# Interface mutations in a nanobody against a Streptomyces DUF6415 protein

The target is a DUF6415 family natural product biosynthesis protein from Streptomyces sp. NBC_01511, or possibly one domain of it. The site is largely helical, with exposed leucines among polar and charged residues.

Target sequence: MRASASLMIGDDATSPTGAELDLLILQLRGHLNLLISELDDRDDPRARAGLGEARRRLSAGPSSLGPLRHAECLARSVQALCTHAERLAVTR

Starting nanobody (VHH): QVQLVESGGGLVQPGGRLRLSCAASGFTSRKIYMQWYRQSPGTERELVAAIGTSNDWTDYGDSVKGRFTISRDNAKTTVYLEMNSLKPEDTATYYCSALTLSSTYWGRGTQVTVSS

Structure prediction before any mutation:
């Protein structure tokens, strides 16, 4: 999951185009759906804000800035929720 | 052992319909994001449809919206792709894919051919 997010964020980020970007957006949406479902079952208060943000991003379409910015926002949510999931795996 | 087994492919005339099935077994979690991809020779793999951990979370590629429907059964072990108004452009090998928090899994694929 972090690998898909890393394609959009950081100094090594690529600039995917057209069909590549569409595929990446769908992959990021899939990662978010899984992370939301897992973290919801944990009922963890530290993850609550990030879960709310991720849900809003999943229900929204591309912003007026286009699909590239949308993908970047999705990727940031994936990274944040991955951090929560990893934290909970260690403490459990 | 994780297994994904596709079925339901075949030859159909333009305007026809097919229903693909993907039977999933061997997963330790029911939190599985399921996807259908397709690929024609010489092209890149294209996402066709995806369904989240519930039927409320579905996504479709632009080329199939309004024609294809993804769903899963109540036990969440089988995912379906209902394909209507099929076009020659839909000819491809269709792959079932499952995404878990740790891994991505692929089926062997089933051939769909739309030709008169």
């Amino acid at each position: 999951m972090r690998a898909s997010a890393s394609l959009m964020i950081g100094d090594d980020a690529t600039s995917p185009t057209g069909a590549e970007l569409d595929l990446l957006i769908l992959q990021l949406r899939g990662h978010l759906n899984l992370l939301i479902s897992e973290l919801d079952d944990r009922d963890d208060p530290r993850a609550r804000a990030g879960l709310g943000e991720a849900r809003r991003r999943l229900s929204a379409g591309p912003s007026s800035l286009g699909p590239l910015r949308h993908a970047e926002c999705l990727a940031r949510s994936v990274q944040a929720l991955c951090t929560h999931a990893e934290r909970l795996a260690v403490t459990r | 052992q994780v297994q994904l087994v596709e079925s339901g492919g075949g030859l159909v005339q333009p305007g026809g319909r097919l229903r693909l099935s993907c039977a999933a077994s061997g997963f330790t979690s029911r939190k599985i994001y399921m996807q259908w991809y397709r690929q024609s020779p010489g092209t890149e793999r294209e996402l066709v449809a995806a369904i989240g951990t519930s039927n409320d979370w579905t996504d479709y590629g632009d080329s199939v919206k309004g024609r294809f429907t993804i769903s899963r059964d109540n036990a969440k072990t089988t995912v379906y792709l209902e394909m209507n108004s099929l076009k020659p452009e839909d000819t491809a090998t269709y792959y079932c894919s499952a995404l878990t928090l740790s891994s991505t899994y692929w089926g062997r694929g089933t051939q769909v051919t739309v030709s008169s």

The site centres on target residues Asp22 to Asp41, joined by Met1 and Leu58. Numbering is sequential along each chain and follows no antibody scheme. All structures and binding outcomes here come from computation rather than experiment. Each variant carries binder mutations made on the reference, the best design so far.

## W57T, D59Q and L101W

Binder Trp57 contacts target Asn33 and Leu58, Asp59 forms a salt bridge with target Arg29, and Leu101 rests against target Met1, Leu34, Leu35 and Glu38. The variant's engagement with the target is predicted to fade. No reliable pose emerges, and the three effects cannot be separated.

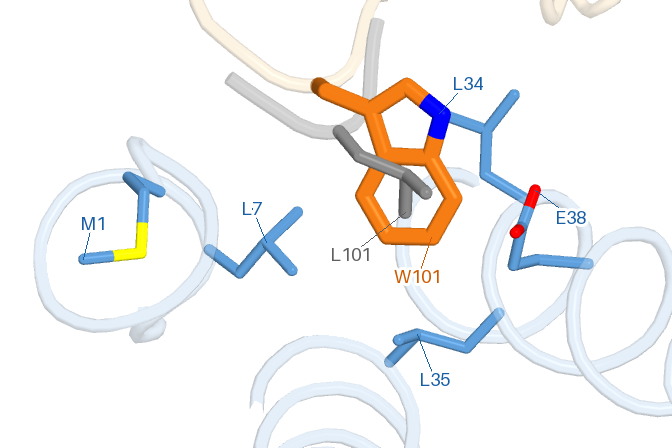
L101W is shown with the old side chain in gray, the new in orange, and target Met1, Leu7, Leu34, Leu35 and Glu38 in blue. Dashes in these pictures mark polar contacts in a single prediction; the discussion ignores those that don't recur across predictions.

## Y33F, G52R and L101F

Binder Tyr33 lies on target Gly30, Asn33 and Leu34, Gly52 grazes target Asn33, and Leu101 covers target Leu34 and Leu35. These mutations would seem to leave predicted affinity lower. The binder's placement is too uncertain to show why.

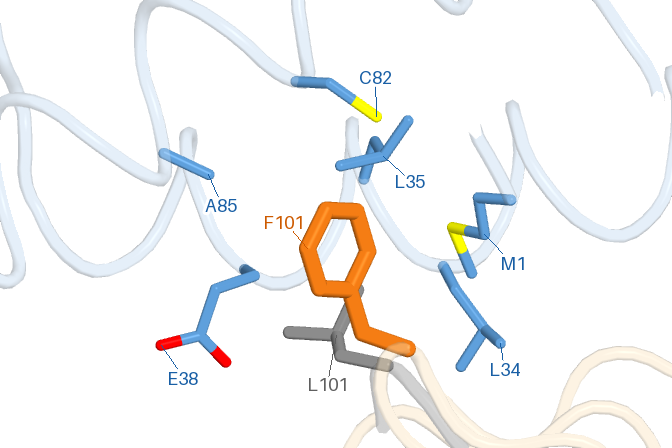
L101F, overlaid on the earlier design's pose, appears near target Met1, Leu34, Leu35 and Glu38.

## L99M

Binder Leu99, in CDR3, sits against target His31 and Leu34. The mutation appears neutral for modelled binding, and the reference stands. Methionine keeps both contacts, probably because it is similarly sized and nonpolar.

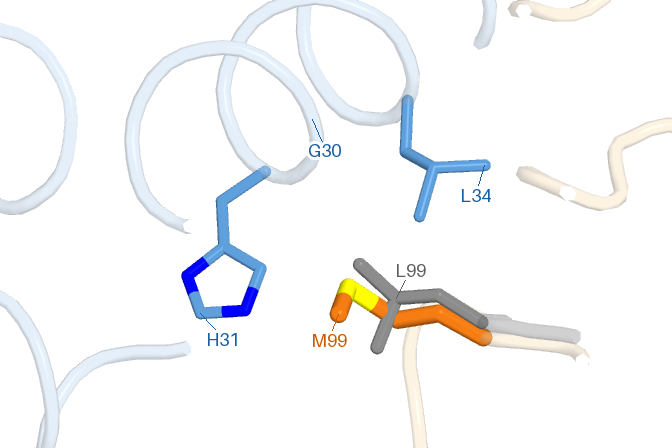
L99M is shown with target Gly30, His31 and Leu34.

## G52K

Binder Gly52, in CDR2, only brushes target Asn33. After G52K, computed affinity is lower. The pose is unresolved, but a long, charged side chain may not fit where glycine sits.

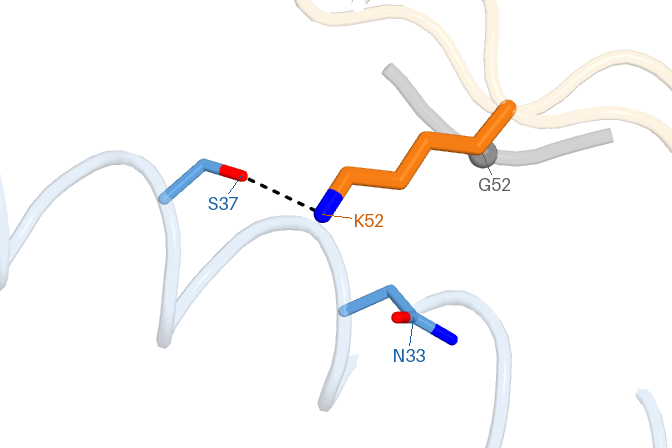
G52K is shown with target Asn33 and Ser37.

## W57F

Binder Trp57, in CDR2, leans on target Asn33 and Leu58. The variant is predicted to be the stronger binder and becomes the reference. Phe57 keeps both partners and adds target Arg29, suggesting that the smaller ring fits better. Binder Lys31 also gains a salt bridge with target Glu38, while binder Tyr33 leaves target Asn33.

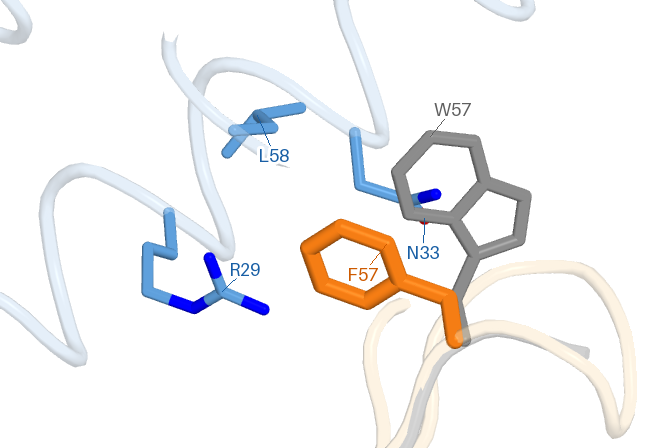
W57F is shown with target Arg29, Asn33 and Leu58.

## F57L, T58D and T100L

Binder Phe57 spans target Arg29, Asn33 and Leu58, Thr58 skims target Arg29, and Thr100 skims target Met1 and Leu34. Modelled engagement likely weakens. Without a dependable pose, the cause remains open.

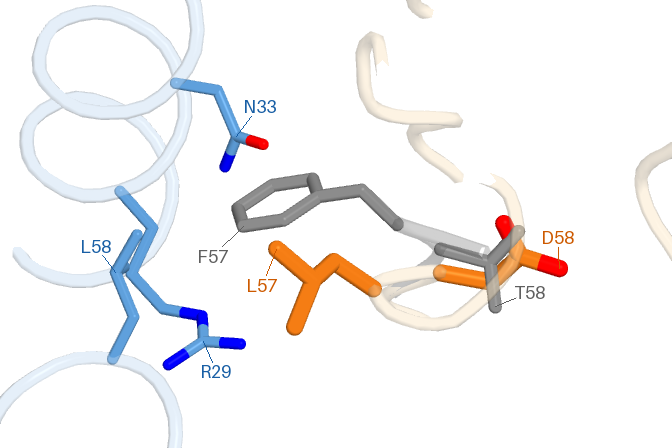
F57L and T58D are shown with target Arg29, Asn33 and Leu58.

## G52Y, L99I and L101I

Binder Gly52 borders target Asn33, while Leu99 and Leu101 share target Leu34. Predicted affinity would seem to end up far lower. No clear pose is found; bulk at position 52 or β-branching in CDR3 could each disturb the fit.

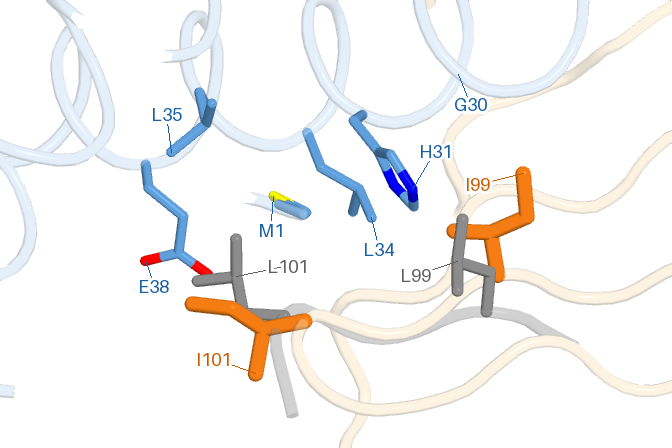
L101I and L99I are shown with target Met1, His31, Leu34, Leu35 and Glu38.

## T100F

Binder Thr100, in CDR3, makes marginal contact with target Met1 and Leu34. The mutation appears to hurt predicted binding. Phe100 finds no stable partner, binder Leu101 loses target Met1 and Leu34, and binder Lys31 loses its packing against target Asp41. The ring may unsettle the loop.

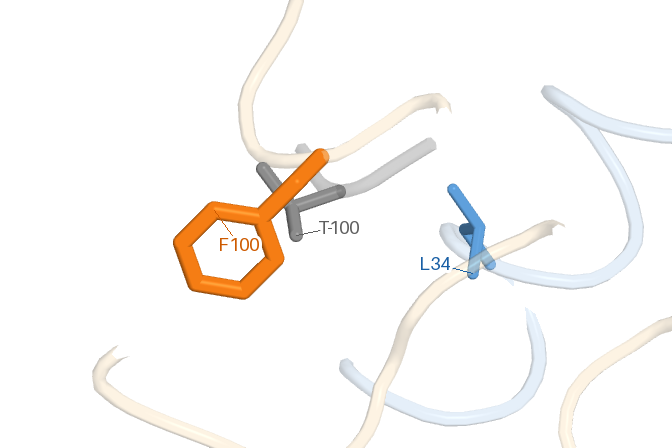
T100F is shown with target Leu34.

## D59F

Binder Asp59, in CDR2, touches target Leu26 and pairs with target Arg29. After D59F, expected affinity is lower. Phe59 touches both but cannot form the salt bridge, the likely cause. Binder Phe57 also loses target Arg29.

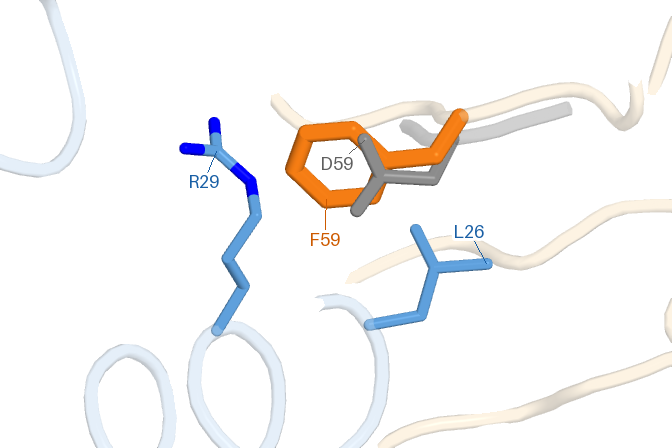
D59F is shown with target Leu26 and Arg29.

## S54D

Binder Ser54, in CDR2, has no persistent target contact. The variant is modelled as the stronger binder and replaces the reference. Asp54 also lacks a partner, so its own contacts do not explain the gain. Elsewhere, binder Lys31 and Tyr37 gain hydrogen bonds to target Ser37 and Gln27, respectively. Lys31 loses its bridge to target Glu38, and binder Tyr33 trades target Leu34 for Asn33.

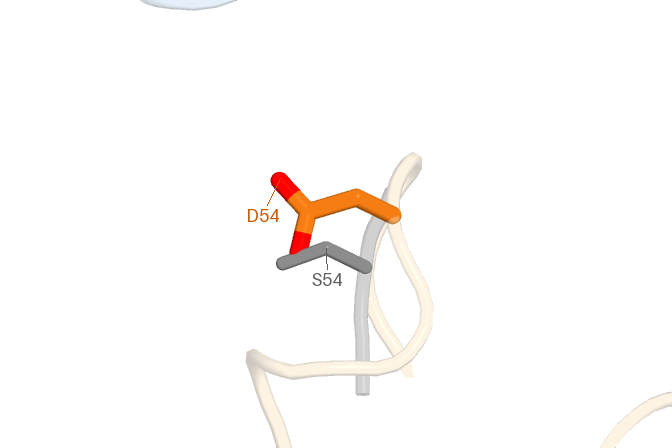
S54D is shown with no target residue near enough to draw.

## G52S and T53L

Binder Gly52 grazes target Asn33, while Thr53 hydrogen-bonds to target Ser37 and, through its backbone, to Asn33. Predicted engagement likely remains steady, and neither mutation is kept. Ser52 still only grazes Asn33. Leu53 retains the backbone bond and lies against target Asn33 and Leu34, perhaps offsetting the interface's lost hydrogen bonds from Thr53 to target Ser37 and from binder Tyr37 to target Gln27.

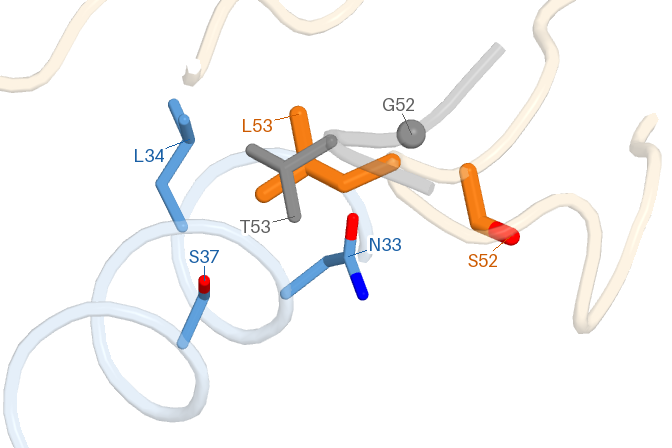
T53L and G52S are shown with target Asn33, Leu34 and Ser37.

## I32M and L101Y

Binder Ile32, in CDR1, scarcely reaches target Leu34, whereas Leu101 nestles among target Met1, Leu34, Leu35 and Glu38. The pair would seem to leave computed affinity much lower. The pose is uncertain. An aromatic ring may be too large at position 101, although no variant tests one alone.

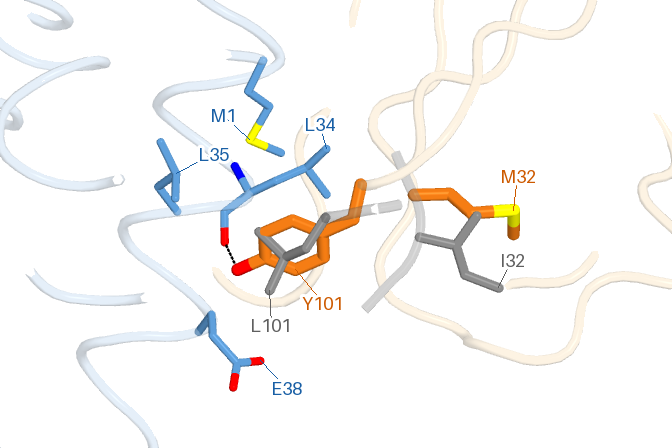
L101Y and I32M are shown with target Met1, Leu34, Leu35 and Glu38.

## F57L

Binder Phe57 contacts target Arg29, Asn33 and Leu58. The mutation appears to hurt modelled binding severely. Leu57 misses Leu58, and binder Thr53 loses target Ser37. A phenyl ring plausibly offers reach that leucine lacks, without the bulk of tryptophan.

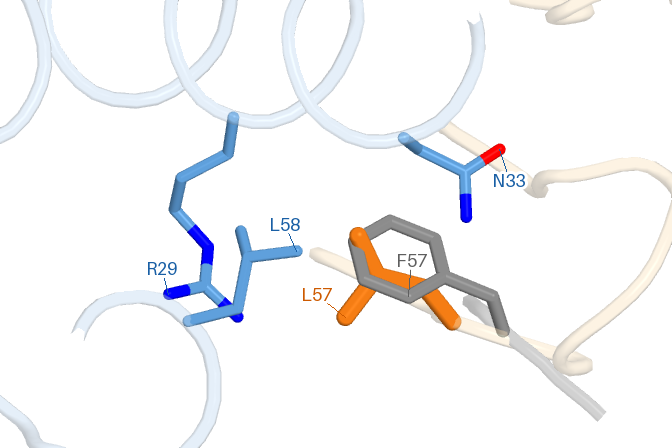
F57L is shown with target Arg29, Asn33 and Leu58.

## Y33R and G52A

Binder Tyr33, in CDR1, rests on target Gly30 and Asn33, and Gly52 brushes the latter. After these mutations, predicted affinity is higher, and both are carried forward. Arg33 lies along target Gly30 and Leu34 and hydrogen-bonds to the backbone of target Leu26, while Ala52 remains marginal. Binder Asp54 and Asn55 now bond to target Ser37 and Asn33, respectively, replacing the contacts of binder Thr53. Arginine's long stem and polar tip may suit this surface, but its effect is not isolated.

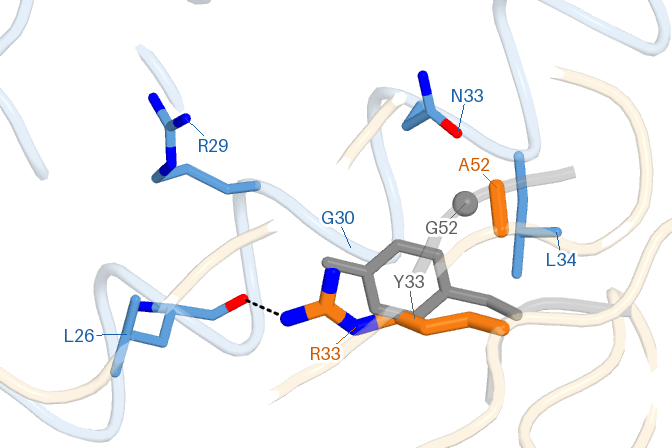
Y33R and G52A are shown with target Leu26, Arg29, Gly30, Asn33 and Leu34.

## A52S, T53L and T58I

In CDR2, binder Ala52 lightly touches target Asn33, while Thr53 and Thr58 have no lasting partners. The variant is predicted to bind more strongly and becomes the reference. Ser52 hydrogen-bonds to target Asn33, whereas Leu53 and Ile58 make no consistent contact. The new bond may help, but binder Arg33 and Asn55 lose theirs, so contacts explain the gain only partly.

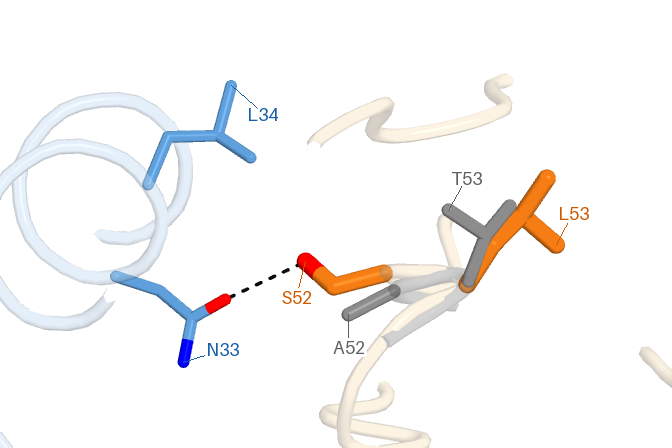
A52S and T53L are shown with target Asn33 and Leu34.

## D59N

Binder Asp59 contacts target Leu26 and forms an ion pair with target Arg29. The variant's engagement is expected to fade sharply. Asn59 retains only Leu26. Because asparagine is nearly the same size but neutral, the lost charge is the likely cause.

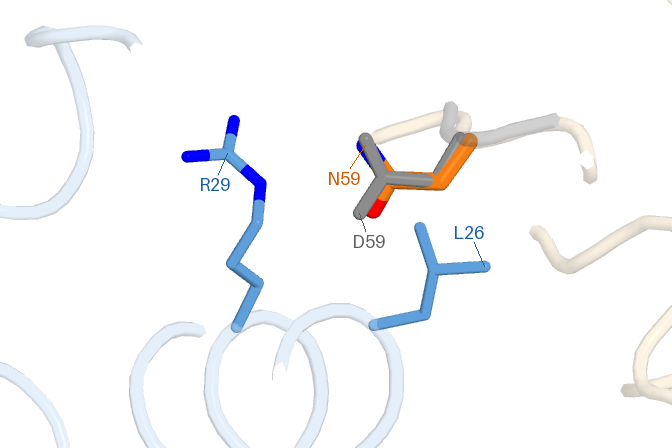
D59N is shown with target Leu26 and Arg29.

## F57W and D59N

Binder Phe57 and Asp59 both engage target Arg29. This combination would seem to leave modelled affinity far lower. No trustworthy pose results, but the outcome agrees with the single mutations at both positions.

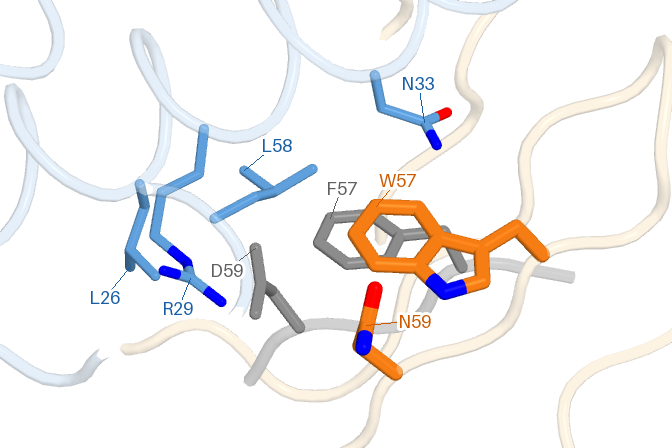
F57W and D59N are shown with target Leu26, Arg29, Asn33 and Leu58.

## R33G, D54G and D59N

Binder Arg33 covers target Gly30 and Leu34, Asp54 bonds to target Ser37, and Asp59 pairs with target Arg29. After these mutations, computed affinity is far lower. The pose is unresolved, and D59N alone could account for a large drop, leaving the glycines' effect unknown.

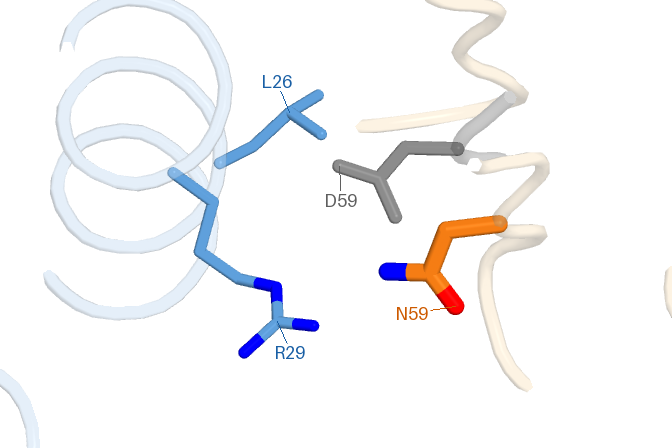
D59N is shown with target Leu26 and Arg29.

## Final design and target preferences

The best design carries Y33R, G52S, T53L, S54D, W57F and T58I. It has a confidently modelled interface and is predicted to bind far better than the starting nanobody.

Final sequence: QVQLVESGGGLVQPGGRLRLSCAASGFTSRKIRMQWYRQSPGTERELVAAISLDNDFIDYGDSVKGRFTISRDNAKTTVYLEMNSLKPEDTATYYCSALTLSSTYWGRGTQVTVSS

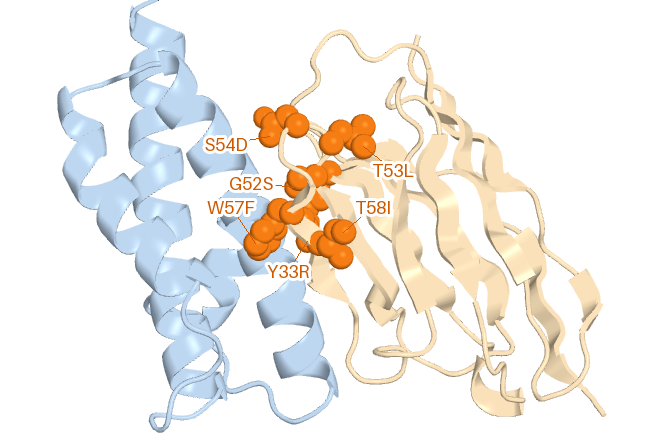
The final complex shows the target in pale blue, the binder in pale orange, and side chains that differ from the start as orange spheres.

The predictions most clearly favor a negative charge at binder position 59, opposite target Arg29, and phenylalanine at 57, spanning target Arg29, Asn33 and Leu58. Binder Leu99 and Leu101 cover the nonpolar patch around target Leu34, with methionine tolerated at 99, and binder Arg33 extends that coverage to target Gly30.

Polar side chains complete the modelled interface. Binder Ser52 bonds to target Asn33, binder Asp54 and Lys31 to target Ser37, and binder Tyr37 to target Gln27; Lys31 also pairs with target Asp41. Support for Arg33 and Ser52 comes only from combined mutations, and Lys31 and Tyr37 are never varied.

The predictions disfavor neutralizing binder position 59, leucine or tryptophan at 57, large side chains at 52 and phenylalanine at 100. Less certainly, they also argue against replacing Leu101 with an aromatic residue.